Refining an antibody Fv against a DJ-1/PfpI family protein

The target was a DJ-1/PfpI family protein from Bacillota, possibly a single domain of it. Every structure and every effect on binding described here was computed, not measured.

Target sequence: MKPEEYDGLILPGGRAPEYIRLNEHVPRIVGHFFEANKPIGAICHAALVFARLKGHLKGRKLTAYTACRPDVESLGASYVTEPLHVDGNLVSAHAWPDLPGFMREFLRRLDDLTRNQ

Starting design: VH: EVQLLESGGGLVQPGGSLRLSCAASGFEFDYWPSSWVRQAPGKGLEWVSAIFYYDGSTYYADSVKGRFTISRDNSKNTLYLQMNSLRAEDTAVYYCAKAGNYSYYWGQGTLVTVSS VL: DIQMTQSPSSLSASVGDRVTITCRASQSVLNFLNWYQQKPGKAPKLLIYAASNLQSGVPSRFSGSGSGTDFTLTISSLQPEDFATYYCQQAFNPESLTFGQGTKVEIK

Predicted complex (target, then binder):
């Protein structure tokens, strides 16, 4: 997969993040979206994937499933208690009931990127 | 804490080549893009090139594409800019710049003069 | 490329004046907008990152605002050491970063 060919990244919740983060290509793929300032969506347990990155979350603000608060903070980020939060290119949501707002904000960022191209 | 030191500038004739180096120190700079930015005498800042950390992708301004090559040696913690087919308009102070989260760290610059 | 246009190109001001510099992007850069100060013979110094965040060690008289396409750097009470050239820079597209043309702040 060539991440430079994609305009945005969505990281799902549930159990998937526990397994996805074991993939050896995750730092390269996810890291590209942080380095390129492309839209990134992270919902529920998705923040667990960020443990594979080196310092990209330091100083960032995001929300996640409440049980993931310690994981977010261990990345050097600030956990936000709001159900939905936008920090630059990073759109984060607490859980699946927040999916409509999450997708709306992510698509807005994606529209901003593609409209500017 | 992040420190950048450029070297390799000097006087060169049109059509010549130079290789700039940027020695870097600081434990978090390796995870973000590294860039070269230049400033011609009395002019503003112009981005030249960047290299991404995770995938090694390289990018160039149209004005230098095909003539300049950016590279990194991770074992030496050093960024390079190979400049070939130099032109008078390439005369500038060249800065090494390292991205962080939203921020940039800059070196002191090294002067490249392209003149007959 | 995203074009960055600063206004004014230069201005004259006295110590204690409130100074406002604007920067307009040709397309949205979200909040990926930095402000730099540069004095003659020196490298640029980061003042403001992500549109409104003050860099460590920068005096609180400096502030930034805006998002999308329109951004403002404000110096609330100009000091003698603030006479310099100021640049905005979009970091939205790190594949092709661009700078404004600069605003020279001179002593009246």

Residues are numbered sequentially along each chain, not by an antibody scheme. Antibody residues are marked VH or VL, and unmarked residues belong to the target.

In the starting design, the heavy chain gathered around the helical residue E35. VH P33, VH F52 and VH Y54 lay against it, and the backbones of VH Y53 and VH Y54 hydrogen-bonded to it. VH Y31 and VH W32 met the loop carrying K54 and H56, while VH N101 and VH Y102 reached R60. In the light chain, VL F32 and VL A91 engaged N37, VL P94 rested on A36, and VL L30, VL F92 and VL Q27 touched R109, L113 and N116, respectively.

Round 1. VH Y53->W/VL E95->R was predicted to be helpful and became the current lead. In CDR-H2, tryptophan kept tyrosine's backbone hydrogen bond to E35. In CDR-L3, arginine replaced an unengaged glutamate and put a positive charge near the similarly charged K38. Neither contact explained the gain, although elsewhere VH N101 acquired a hydrogen bond to the H56 backbone.

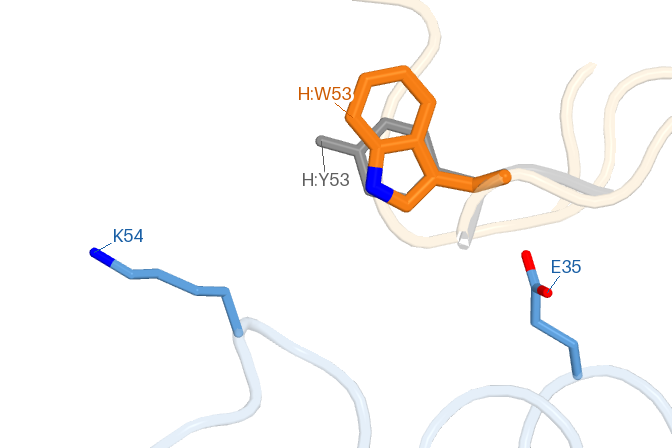
VH Y53->W beside E35 and K54, with the old side chain gray, the new one orange and target residues blue. Throughout, dashed lines are the polar contacts of just the one model drawn; the description keeps to bonds found in a majority of the models.

Round 2. VH W53->Y/VH D55->S was predicted to be harmless but no improvement, so the current lead stayed. The bond from VH position 53 to E35 persisted, as a backbone bond can with either side chain. Serine removed a negative charge near E4 but made no lasting contact, suggesting that this repulsion cost little.

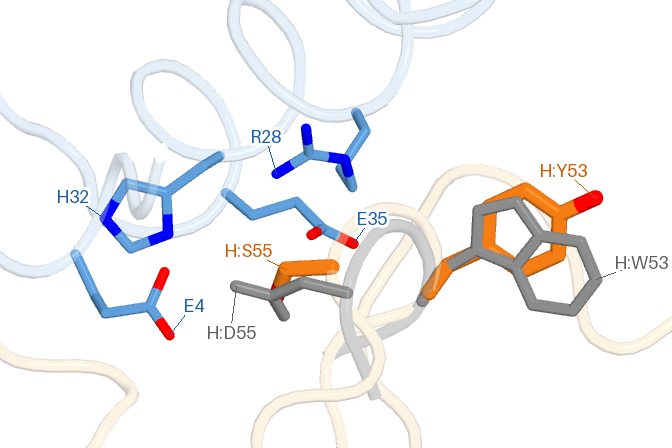
VH D55->S/VH W53->Y with E4, R28, H32 and E35.

Round 3. With VH F52->K/VL R95->Q, the antibody was predicted to bind more weakly, and both swaps were dropped. The CDR-H2 phenylalanine had covered E35 and A36, while the arginine had sat near K38. The variant could not be placed reliably. Both charge changes looked reasonable on paper, so losing the ring may have outweighed them.

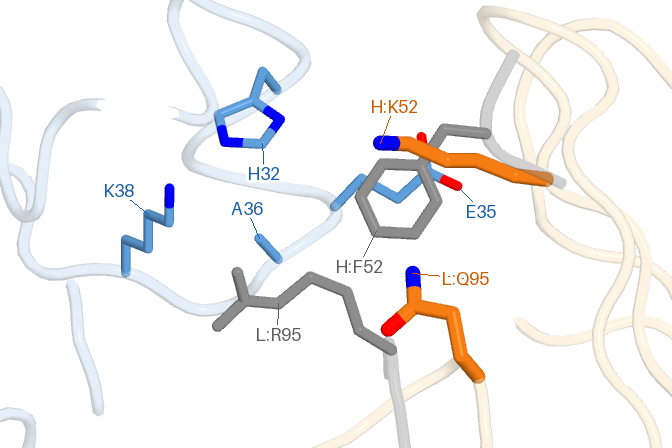
VH F52->K/VL R95->Q with H32, E35, A36 and K38.

Round 4. VL S28->I/VL L30->Q gave a new lead, predicted to bind more tightly. Both original CDR-L1 residues had only grazed the target. Both replacements settled against D112, glutamine adding a hydrogen bond to it, and VL P94 gained contact with N37. A larger side chain and an amide donor probably suited this acidic spot on the helix, though their contributions were not separated.

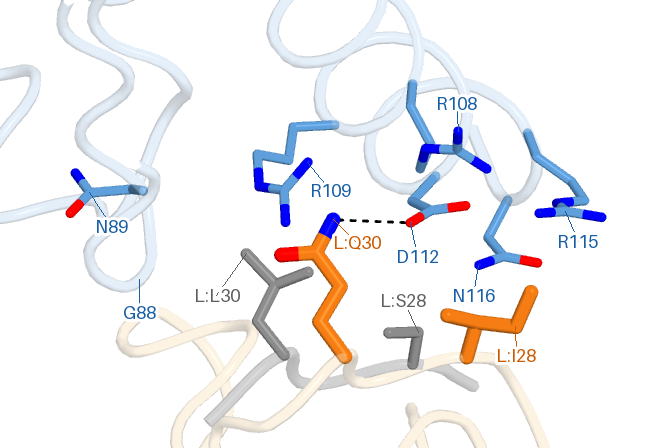
VL L30->Q/VL S28->I with target residues including R109, D112 and N116.

Round 5. VH F52->S/VL F32->L was predicted to be very harmful and was discarded. The heavy-chain ring had lain on E35 and A36, and the CDR-L1 ring on N37, G88 and N89. No dependable model of the complex emerged. Removing two aromatic surfaces at once plausibly cost too much packing.

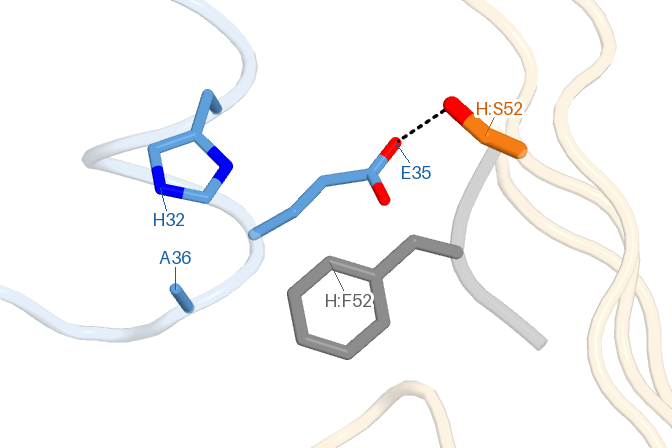
VH F52->S with H32, E35 and A36.

Round 6. The variant carrying VH F52->V/VL I28->T was predicted to bind far more weakly, leaving the current lead in place. Threonine still touched D112 and added a backbone hydrogen bond to N116. Valine, however, lost the hold on E35 and A36, and the backbone bonds from VH Y31 to H56 and VH W53 to E35 disappeared. This pointed to the shortened heavy-chain side chain as the likelier cause.

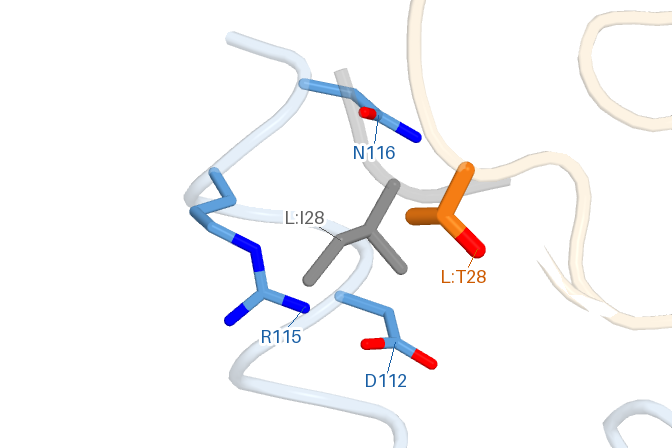
VL I28->T with D112, R115 and N116.

Round 7. VH W53->Y/VH Y54->L left predicted binding about the same and was not adopted. Both backbone bonds to E35 survived. Leucine kept tyrosine's contacts with G31 and H56, and leaned on R28 in place of P27 and E35. This part of CDR-H2 seemed to depend more on backbone placement than on a particular ring.

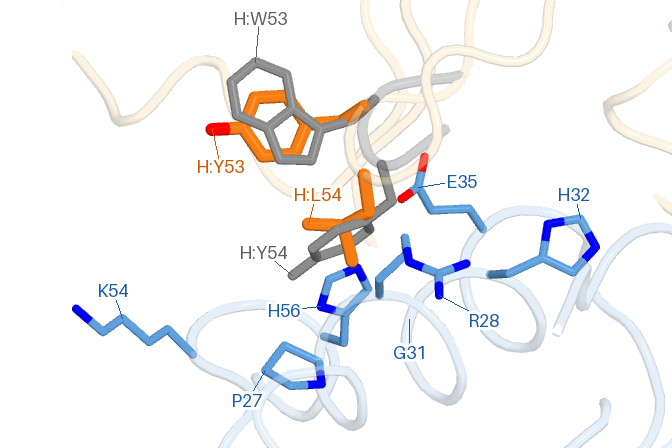
VH Y54->L/VH W53->Y with target residues including P27, R28, G31, E35 and H56.

Round 8. VL F32->L/VL F92->D was predicted to be harmless, without displacing the current lead. Leucine only brushed N37, while aspartate exchanged packing against D112 and L113 for a backbone bond to N37. CDR-L1 also lost packing on D112, but new heavy-chain contacts with G55 and H32 may have compensated. Tolerance of this leucine suggested that the serine swap was the main problem in round 5.

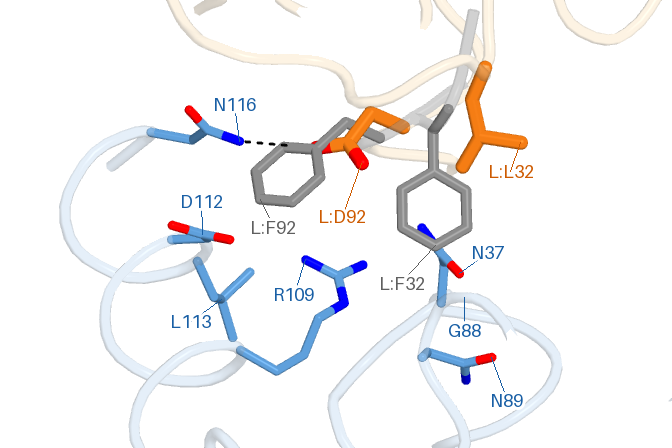
VL F92->D/VL F32->L with target residues including N37, N89, D112 and L113.

Round 9. Much weaker binding was predicted for VL I28->L/VL P94->D, which was set aside. Isoleucine had rested on D112, and the CDR-L3 proline on A36 and N37. The variant's placement was too uncertain to read new contacts. Exchanging a rigid proline for a charged residue may have unsettled the loop, but leucine could also have contributed.

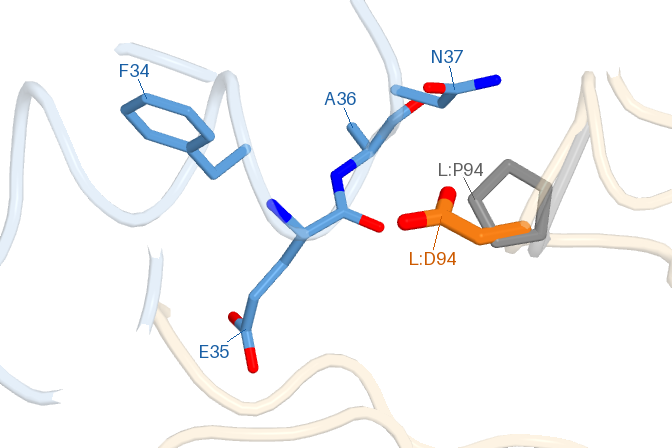
VL P94->D with F34, E35, A36 and N37, the variant laid onto the earlier design's pose.

Round 10. VH P33->M/VH A99->K was predicted to be helpful, and both swaps entered the current lead. In CDR-H1, proline's packing on E35 gave way to a backbone bond from methionine. In CDR-H3, where alanine had made no stable contact, lysine lay along E35 and hydrogen-bonded to N37 and the F34 backbone. Its length probably brought a donor within reach of these acceptors. VH Y102 also gained bonds to the D87 and G88 backbones.

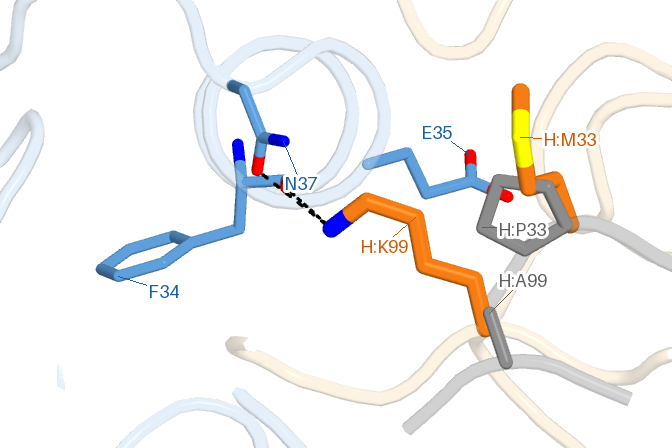
VH A99->K/VH P33->M with F34, E35 and N37.

Round 11. The pair VH Y102->R/VL I28->S was predicted to be very harmful and was not kept. Tyrosine had packed against R60 and G88 and bonded to D87 and G88, whereas arginine merely skimmed G59, perhaps repelled by R60. Serine gave up the packing on D112, and VH K99 lost its bond to F34, so both chains lost contacts.

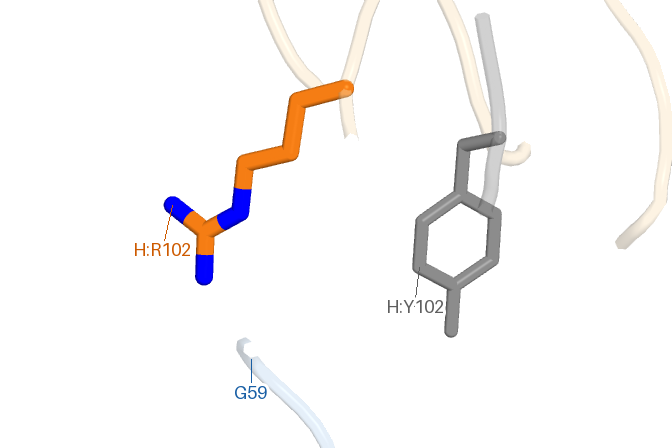
VH Y102->R with G59, the old binder laid onto the new pose.

Round 12. With VH N101->V/VL F32->Y, the design was predicted to bind more weakly, so the current lead stood. Asparagine had hydrogen-bonded to R60 and the backbones of H56 and K58. Valine, with no polar side-chain atoms, kept only the packing on R60, and neighbouring CDR-H3 contacts fell away. Tyrosine still touched N37 and bonded to the N89 backbone, making valine the more likely cause.

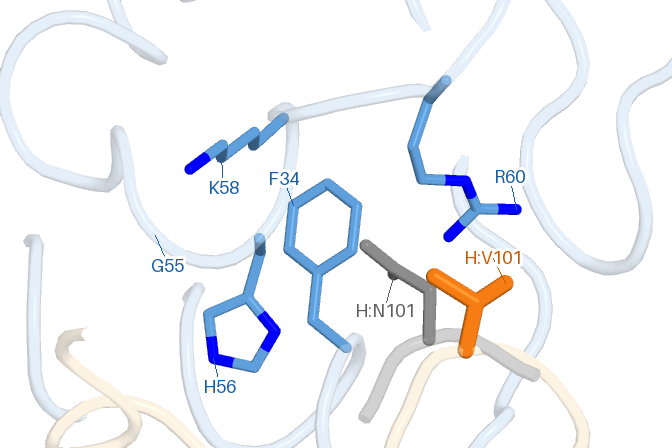
VH N101->V with F34, G55, H56, K58 and R60.

Round 13. VH Y31->R/VL N31->D was predicted to weaken binding greatly and was rejected. Tyrosine had lain against K54 and H56, with a backbone bond to the latter, while asparagine had scarcely reached G88. No trustworthy pose was found. Arginine near K54 might have been unfavorable, but neither swap was tested alone.

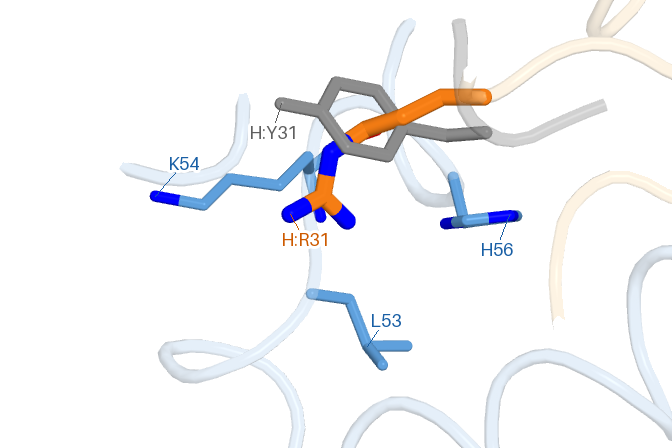
VH Y31->R with L53, K54 and H56, the variant laid onto the earlier design's pose.

Round 14. VH F52->Y/VL Q30->P was predicted to be strongly harmful, and the current lead was retained. Phenylalanine had contacted H32, E35 and A36, and glutamine had touched R109 and bonded to D112. The new complex could not be modelled with confidence. The added hydroxyl may have crowded a snug site, or proline may have bent CDR-L1 while removing its donor.

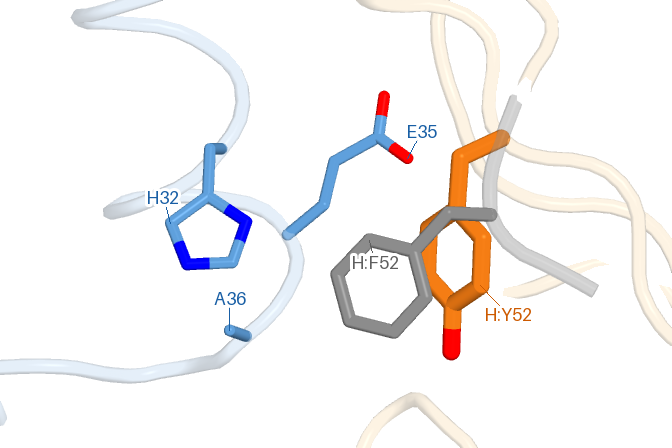
VH F52->Y with H32, E35 and A36.

Round 15. The antibody with VH N101->D/VL P94->V was predicted to bind far more weakly and went no further. Although aspartate might have paired with R60, it lost asparagine's hydrogen bonds and only grazed G55 and K58. As with valine at this position, the missing amide donor offered a plausible reason. The light-chain valine also kept A36 but lost proline's contact with N37.

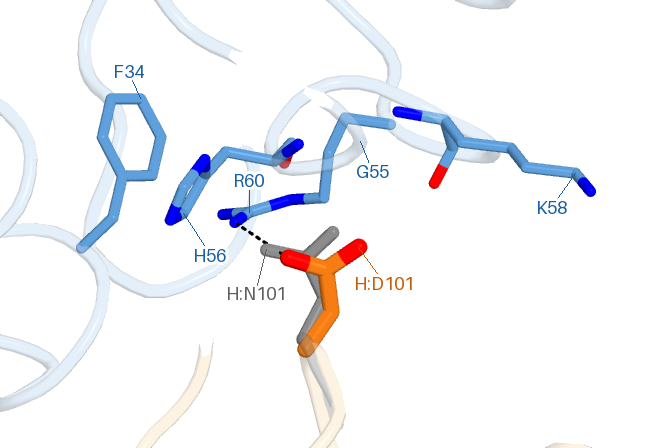
VH N101->D with F34, G55, H56, K58 and R60.

Round 16. Tighter binding was predicted for VH M33->P/VH S103->K, which became the current lead. The restored proline packed against E35 in place of methionine's backbone bond. Neither serine nor lysine at VH position 103 in CDR-H3 engaged the target consistently, so the contacts left this gain unexplained.

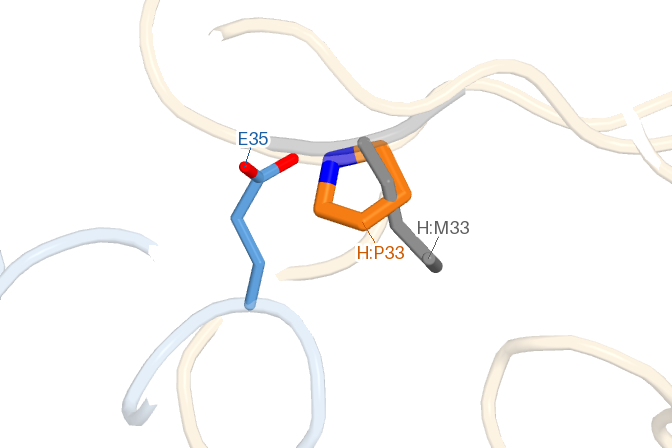
VH M33->P with E35.

The round 16 design was the best overall, predicted to bind far more tightly than the start and with a confidently modelled interface. It carried VH Y53->W/VH A99->K/VH S103->K and VL S28->I/VL L30->Q/VL E95->R.

Final design: VH: EVQLLESGGGLVQPGGSLRLSCAASGFEFDYWPSSWVRQAPGKGLEWVSAIFWYDGSTYYADSVKGRFTISRDNSKNTLYLQMNSLRAEDTAVYYCAKKGNYKYYWGQGTLVTVSS VL: DIQMTQSPSSLSASVGDRVTITCRASQIVQNFLNWYQQKPGKAPKLLIYAASNLQSGVPSRFSGSGSGTDFTLTISSLQPEDFATYYCQQAFNPRSLTFGQGTKVEIK

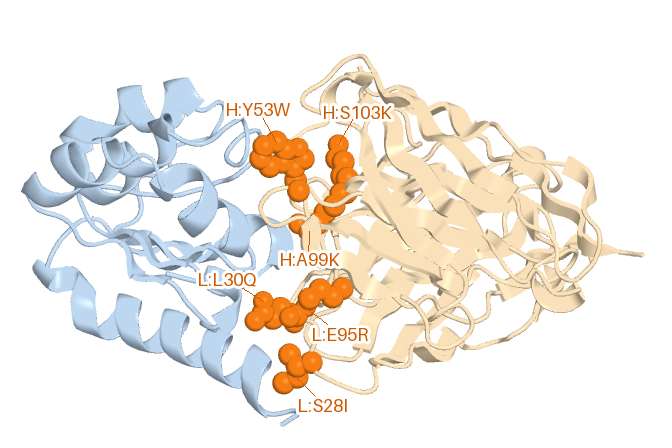
The whole final complex, with the target pale blue, the binder pale orange and side chains that differ from the start as orange spheres.

Because the swaps came in pairs, preferences at single positions remain inferences. The predictions favored a heavy chain that surrounded E35, with phenylalanine at VH 52 and backbone bonds from VH 53 and VH 54, where some side-chain variation was tolerated. In CDR-H3, they favored side chains able to donate hydrogen bonds to the target's backbone: lysine at VH 99 for F34, asparagine at VH 101 for H56, and tyrosine at VH 102 for D87 and G88. They also favored keeping tyrosine at VH 31 against K54 and H56.

In the light chain, the predictions favored isoleucine at VL 28 and glutamine at VL 30 against D112, with proline at VL 94 on A36 and N37. The rings at VL 32 and VL 92 appeared more dispensable. The changes to avoid, by these predictions, were replacing VH F52 even with tyrosine, removing the VH N101 amide or VL P94, and putting arginine in place of the tyrosines facing K54 and R60.